# Fitting a minibinder to a general stress protein's split barrel

The site on the general stress protein FMN-binding split barrel domain-containing protein from Pseudomonadota posed a problem of mixed chemistry. Its strands and helices displayed aromatic rings and methionines, while nearby loops carried histidine, serine and lysine. A binder had to cover the greasy surface without burying polar groups that lacked partners.

Target sequence: MSNEADIRHRFWTELSQSPFVMIGLQGSHEHSLPMTAQLDPGANHCFWFYTTKDNRLAPGGAAMAQFAGKGHYLFACIDGTLVPETDPAVIDRYWTHEVAAWYPGGRQDPNLLMLRFDLGHAEIWRADMSLGGVFKQMFGGDVRDEMRGKHVEVSL

Starting minibinder, 64 residues: MTEEEKKYVEKMEKSFDYYHDNAGRSIEPNGGFKFDPNLTEEEKELLRSFIYYFNFFFKYFLRS

The binder met the target through two helices and the loop between them. All structures and binding outcomes described here were predicted by computation, and none was measured. Each candidate was made from the current lead and compared with it, beginning with the starting design. Mutations always refer to the binder.

## 1. Glu13Asp + Pro29Val

Glu13Asp + Pro29Val gave a predicted loss of binding. In the first helix, Glu13 had rested against target Leu131. In the loop, Pro29 had nestled against target Trp102 and Tyr103 while its backbone hydrogen-bonded to target Thr51. The candidate could not be placed reliably, so its contacts were unknown. Valine may have loosened a turn that proline held in shape, but the shorter acid at position 13 could also have contributed.

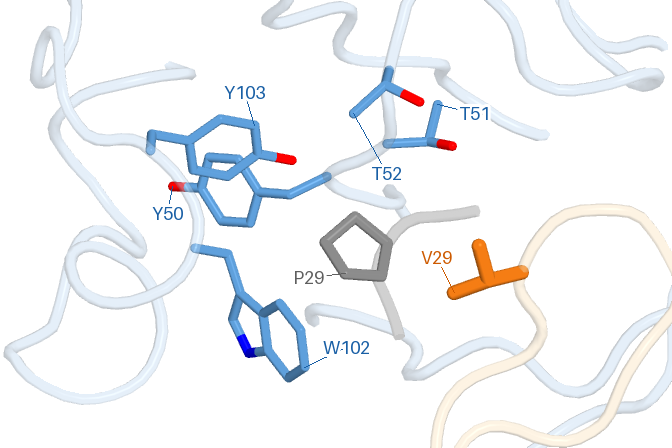
Pro29Val is overlaid on the earlier design's pose, with the old side chain gray, the new one orange, and target residues including Thr51, Trp102 and Tyr103 blue. Here and below, any dashes link polar atoms that lie close in one sampled model; some don't hold up in repeat predictions, and the text doesn't count them.

## 2. Tyr19Leu + His20Asn + Ile27Pro

Computed binding went down with Tyr19Leu + His20Asn + Ile27Pro. Binder Tyr19 had lain against target Phe20 and hydrogen-bonded to its backbone, while binder His20 had bonded to target Ser18 and the backbone of Ala68 and Gly69. The loop's Ile27 had covered target Phe20, Pro34 and Met35. No dependable complex emerged, and with polar and hydrophobic contacts changed together, no single mutation could be blamed.

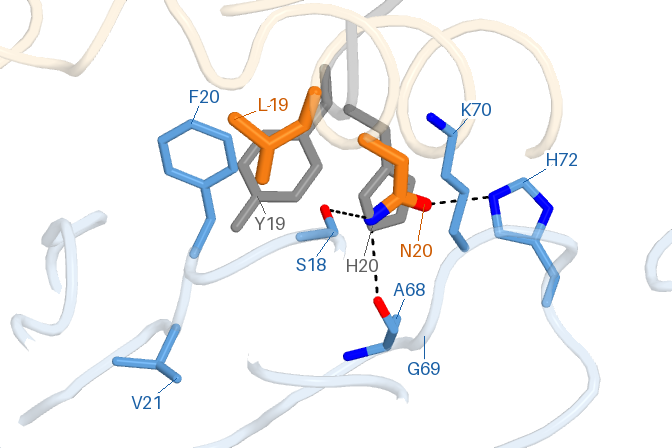
His20Asn and Tyr19Leu are shown with target Ser18, Phe20, Ala68 and Gly69.

## 3. Glu5His + Tyr19Asn + Tyr60Arg

Glu5His + Tyr19Asn + Tyr60Arg produced a large predicted loss. Binder Glu5, Tyr19 and Tyr60 had touched target Phe139, Phe20 and Met138, respectively. All those partners were nonpolar, so exchanging aromatic rings for an amide and a cation plausibly made burial less favorable. The candidate's position was too uncertain to check this.

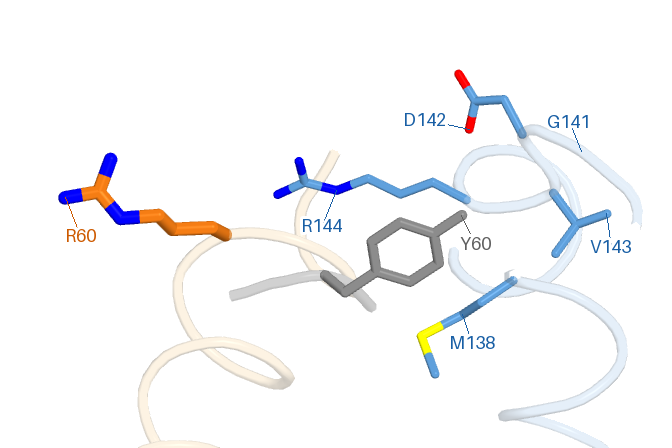
Tyr60Arg is overlaid on the earlier design's pose near target Met138, Asp142 and Arg144.

## 4. Asn55Asp

Asn55Asp alone brought a predicted gain and became the current lead. In the second helix, Asn55 had only grazed target His31 and Gln66, whereas aspartate settled against His31. Because the two side chains were nearly the same size, an attraction between carboxylate and imidazole was a reasonable explanation. Contacts also shifted along the first helix: binder Val9 reached target Lys136 and Phe139, and binder Met12 exchanged target Leu131 for Met138.

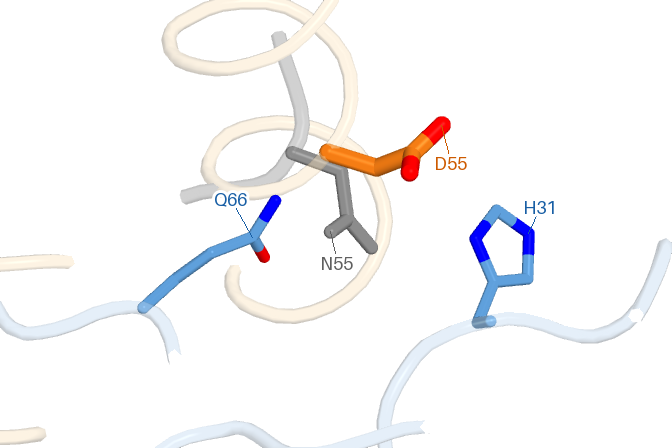
Asn55Asp is shown beside target His31 and Gln66.

## 5. Glu5Gln + Phe57Ala + Phe58Tyr

With Glu5Gln + Phe57Ala + Phe58Tyr, computed binding fell sharply. In the second helix, Phe57 had fitted against target Phe75, Val134 and Phe135, and Phe58 against target Gln66, Phe67, Ala68, Phe75 and Cys77. Binder Glu5 had touched target Phe139. No trustworthy arrangement was found. Alanine probably left a hydrophobic gap, and tyrosine may have pushed a hydroxyl into a snug space, although these effects were not separated.

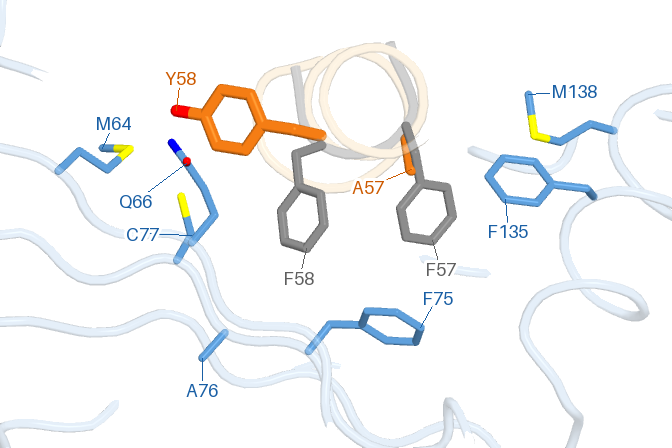
Phe58Tyr and Phe57Ala are shown with target Gln66, Phe75, Cys77 and Phe135.

## 6. Glu28Phe + Lys59Pro + Phe61Pro

A large predicted loss followed Glu28Phe + Lys59Pro + Phe61Pro. Binder Glu28 had leaned on target Trp102, and binder Lys59 had scarcely reached the target. Binder Phe61, however, had engaged target Gln137, Met138, Arg144 and Met147. The candidate had no well-defined placement. Since proline cannot donate a backbone hydrogen bond, two so close together likely disrupted the end of the second helix, on top of removing an aromatic contact.

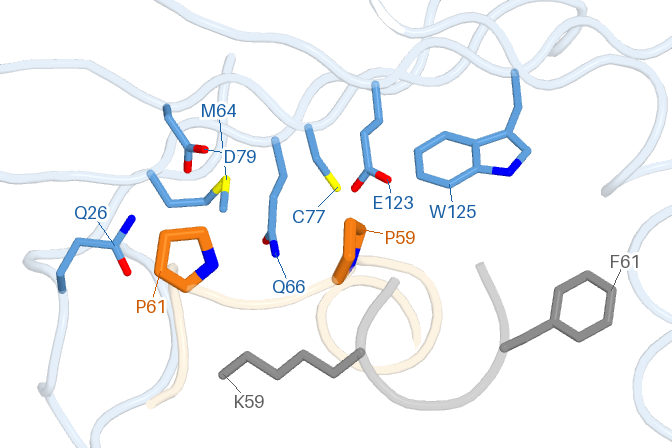
Lys59Pro and Phe61Pro are overlaid on the earlier design's pose near target Met64, Gln66, Cys77 and Trp125.

## 7. Asp17Glu + His20Leu + Glu28Phe

Asp17Glu + His20Leu + Glu28Phe lowered computed binding. Binder position 17 stayed at the fringe, and Phe28 met target Trp102 as glutamate had. The clearest change was at binder position 20. Histidine had hydrogen-bonded to target His72 and the backbone of Ala68 and Gly69, but leucine merely rested against Ala68. Depriving this target loop of a polar partner was the likeliest cause, though it was not tested alone.

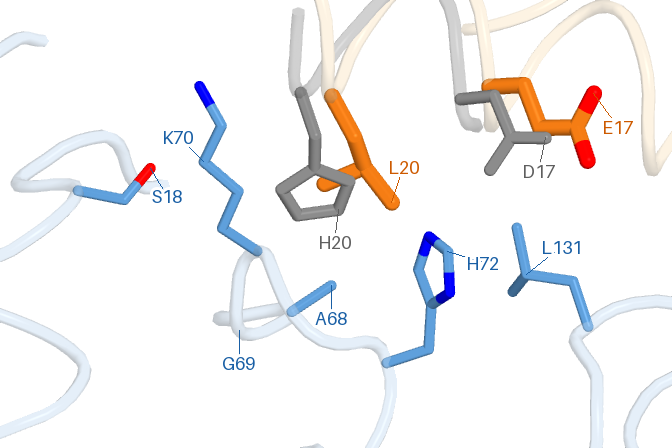
His20Leu and Asp17Glu are shown with target Ala68, Gly69, His72 and Leu131.

## 8. Ile51Ala + Phe58Gln + Phe61Leu

Computed binding dropped steeply for Ile51Ala + Phe58Gln + Phe61Leu. Binder Ile51 had touched target His31, Phe58 had covered the target strands around Phe75 and Cys77, and Phe61 had reached target Met138 and Met147. The new contacts could not be modelled with confidence. Each mutation removed nonpolar surface from the second helix, which suggested that too little remained to cover this face.

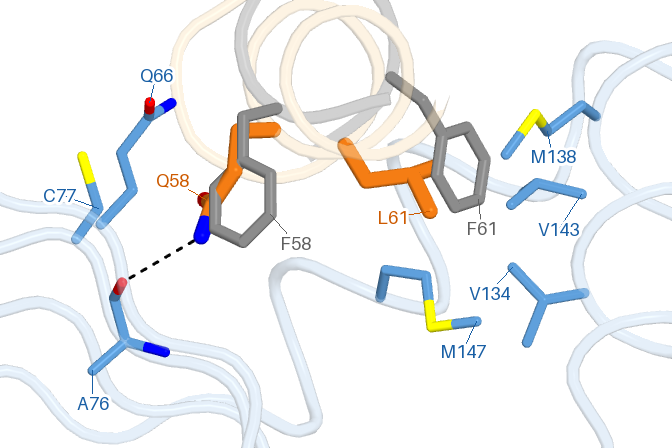
Phe58Gln and Phe61Leu are shown with target Gln66, Cys77, Met138 and Met147.

## 9. Glu13Lys + His20Glu

Glu13Lys + His20Glu raised computed binding, and both mutations were carried forward. Binder Glu20 gave up histidine's hydrogen bonds to the target backbone at Ala68 and Gly69, formed one at Gly71, and kept the bond to target His72. It also lay against target Lys70, whose positive charge may have favored an acid.

Binder Lys13 touched target Gly132 and Phe135 but lost glutamate's contact with Leu131 and its hydrogen bond to the Gly132 backbone. Position 20 offered the easier explanation, but the gain belonged to the pair.

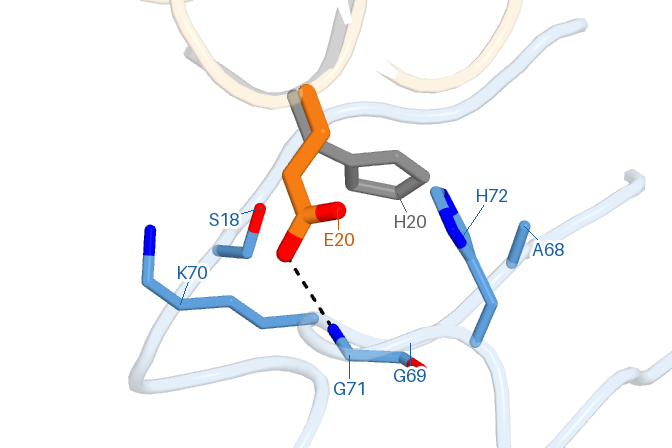
His20Glu is shown beside target Lys70, Gly71 and His72.

## 10. Glu5Gln + Glu28Ala + Ile51Pro

A predicted gain made Glu5Gln + Glu28Ala + Ile51Pro the current lead. Each position kept its target partners: Phe139 for Gln5, Trp102 for Ala28, and Met22 and His31 for Pro51. The binder loop adjusted, bringing Asn30 against target Tyr103 and Lys34 against target Trp102, while Asn30 lost a backbone hydrogen bond to target Asn55. These exchanges did not clearly explain the gain. Removing a negative charge from a loop near target Glu98 may have helped.

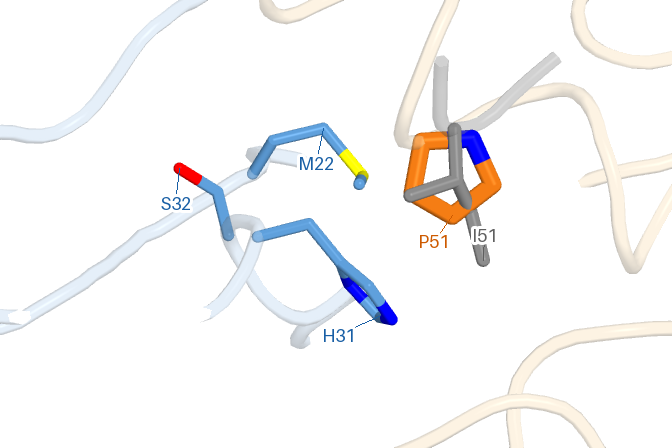
Ile51Pro is shown with target Met22, His31 and Ser32.

## 11. Gln5Ile + Ile27Tyr

Gln5Ile + Ile27Tyr caused a large predicted loss. Binder Ile5 still touched target Phe139. Where Ile27 had spanned target Phe20, Pro34 and Met35, however, tyrosine reached only Met35. Binder Pro29 also came away from target Glu98 and Val99, and binder Asn30 lost its backbone hydrogen bond to target Thr51. The pattern suggested that the bulky ring fitted poorly and displaced the neighboring stretch of loop.

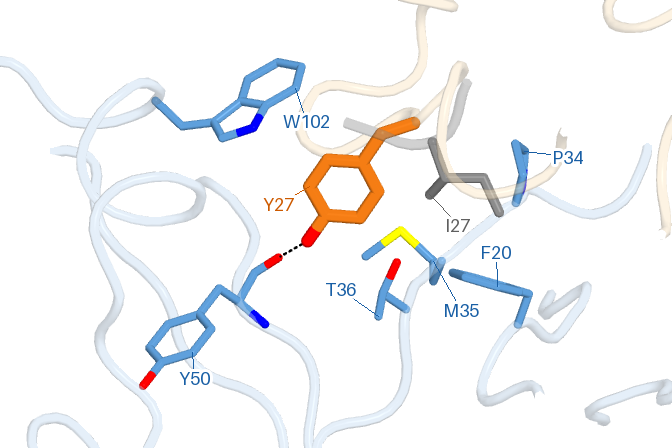
Ile27Tyr is shown with target Phe20, Pro34, Met35 and Trp102.

## 12. Tyr19Phe + Ile27Val

Tyr19Phe + Ile27Val left computed binding essentially unchanged, and neither mutation was kept. Binder Val27 preserved the contacts with target Phe20, Pro34 and Met35, consistent with a patch suited to compact, branched side chains. Binder Phe19 lay against target Phe20 and Pro34, whereas tyrosine had touched Met22. Both mutations were conservative, and contacts gained and lost at the end of the second helix may have offset one another.

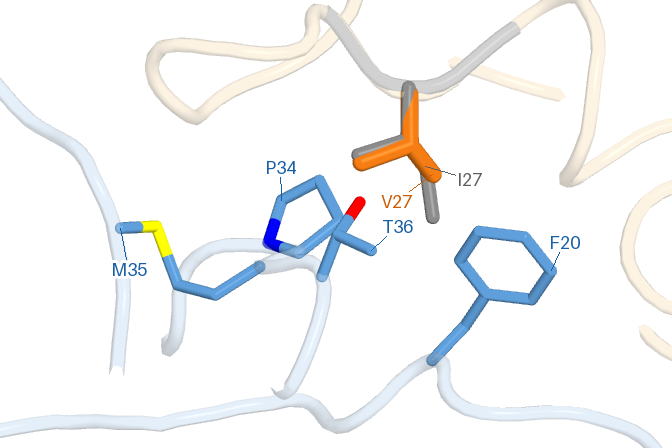
Ile27Val is shown with target Phe20, Pro34, Met35 and Thr36.

## 13. Asp55Asn + Phe57Met

For Asp55Asn + Phe57Met, the result was a predicted loss. In the current lead, Asp55 touched target His31 and hydrogen-bonded to both the side chain and backbone of target Ser32. Asparagine held no consistent contact. Binder Met57 kept target Phe75 and Phe135 but missed Val134 and Met138, which the broader ring had reached. The outcome agreed with candidate 4's preference for aspartate, although thinner packing at position 57 could have added to it.

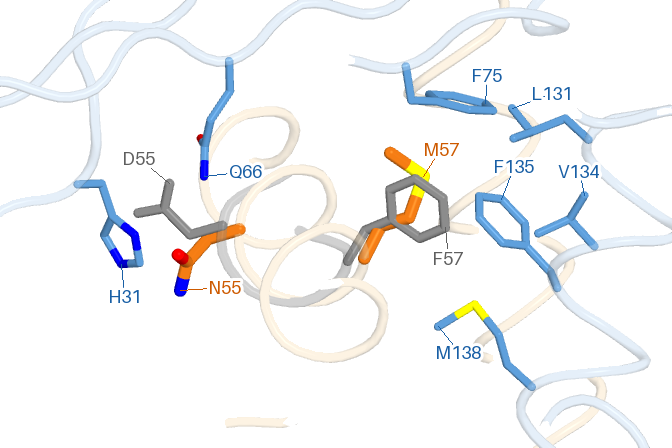
Phe57Met and Asp55Asn are shown with target His31, Phe75, Val134, Phe135 and Met138.

## 14. Phe54Trp + Phe61Tyr

Computed binding went up with Phe54Trp + Phe61Tyr, which became the current lead. Binder Trp54 retained target Met22, Gln66 and Ala68, added Phe67, and hydrogen-bonded to Gln66. An indole, with its wider face and NH donor, plausibly suited this partly polar strand. Binder Tyr61 stayed against target Met138 and Met147 but lost Gln137 and Arg148. Nearby, binder Lys59 gained a hydrogen bond to target Ser32. The contacts pointed toward Trp54, but no candidate isolated it.

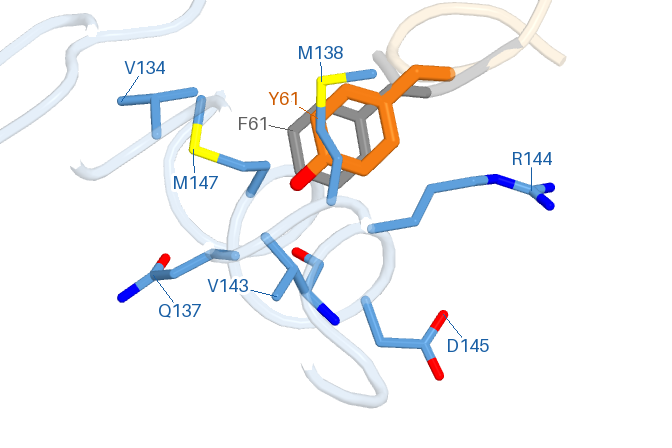
Phe61Tyr is shown with target Gln137, Met138 and Met147.

## 15. Pro29Gln

Pro29Gln by itself gave a large predicted loss. The loop proline had sat against target Glu98, Val99 and Trp102, and without it no reliable binding geometry was found. Its ring probably both restrained the backbone and offered a compact nonpolar surface to the tryptophan. Flexible, polar glutamine would do neither, and the loss in candidate 1, which included valine here, fitted the same reading.

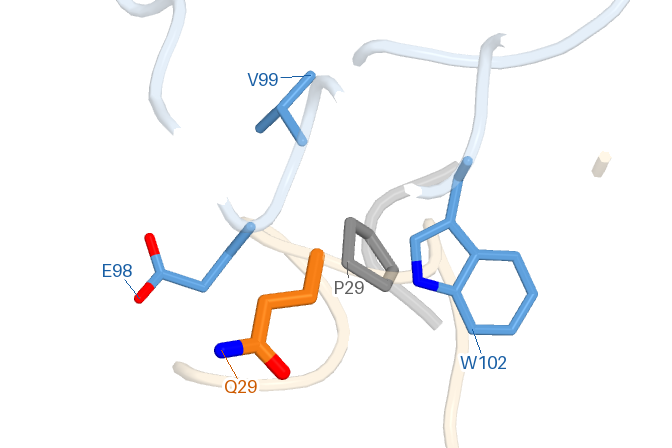
Pro29Gln is overlaid on the earlier design's pose beside target Glu98, Val99 and Trp102.

## 16. Phe16Tyr + Phe58Arg

Phe16Tyr + Phe58Arg sent computed binding far down. Binder Phe16 had contacted target Leu131 and Phe135, while binder Phe58 had sat among target Gln66, Phe67, Phe75 and Cys77. The candidate's placement was uncertain. Burying arginine's charge in that mostly nonpolar patch would probably have been costly, though the new hydroxyl at position 16 could also have hurt.

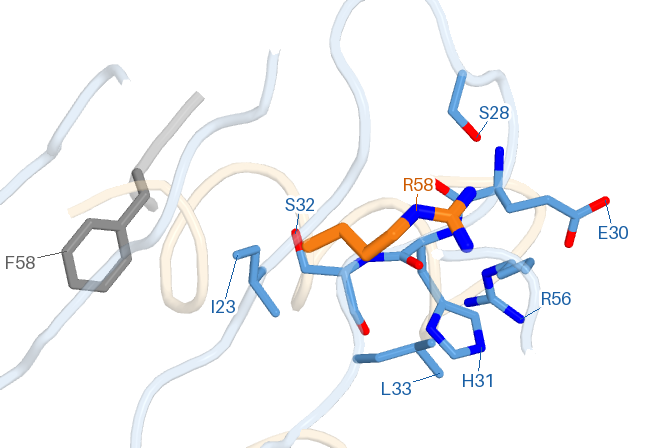
Phe58Arg is overlaid on the earlier design's pose with target Glu30, His31, Ser32 and Leu33.

## The resulting design

Candidate 14 was the best overall, with a large predicted gain over the start. It carried Glu5Gln + Glu13Lys + His20Glu + Glu28Ala + Ile51Pro + Phe54Trp + Asn55Asp + Phe61Tyr, and its interface was modelled with confidence.

Final sequence: MTEEQKKYVEKMKKSFDYYEDNAGRSIAPNGGFKFDPNLTEEEKELLRSFPYYWDFFFKYYLRS

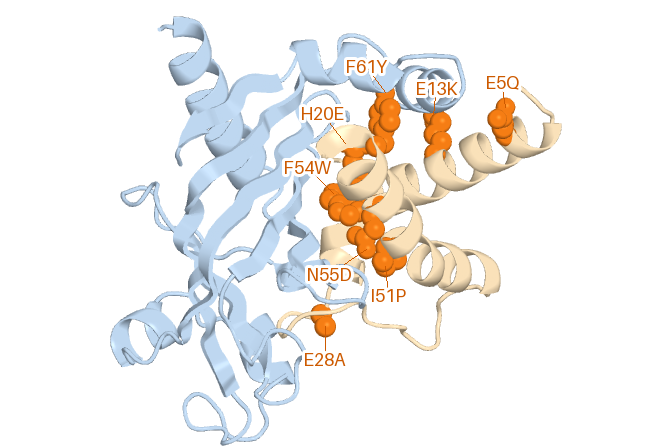
The final complex is shown with the target pale blue, the binder pale orange, and side chains that differ from the start as orange spheres.

## What this target wanted from a binder

The predictions favored an aromatic face on the second helix: Trp54 against target Met22 and Gln66, Phe57 and Phe58 around target Phe75, and tyrosine or phenylalanine at 61 against target Met138 and Met147. Every candidate that replaced Phe57 or Phe58 lost computed binding, though always alongside other mutations. On the first helix, Val9, Met12 and Phe16 supplied further nonpolar cover around target Phe135.

In the binder loop, the models favored proline at 29 against target Trp102, and isoleucine or valine at 27 against target Phe20, Pro34 and Met35. At the polar edges, they preferred Asp55 beside target His31 and Ser32, and a hydrogen-bonding side chain such as Glu20 beside target Lys70, Gly71 and His72. Pro29 and Asp55 had the firmest support, because each was tested by a single mutation.

The changes to avoid, judging by the predicted losses, were replacing Pro29, putting a bulky ring at 27 or leucine at 20, shrinking or adding charge to the aromatic face, and placing prolines late in the second helix, although one was accepted at 51.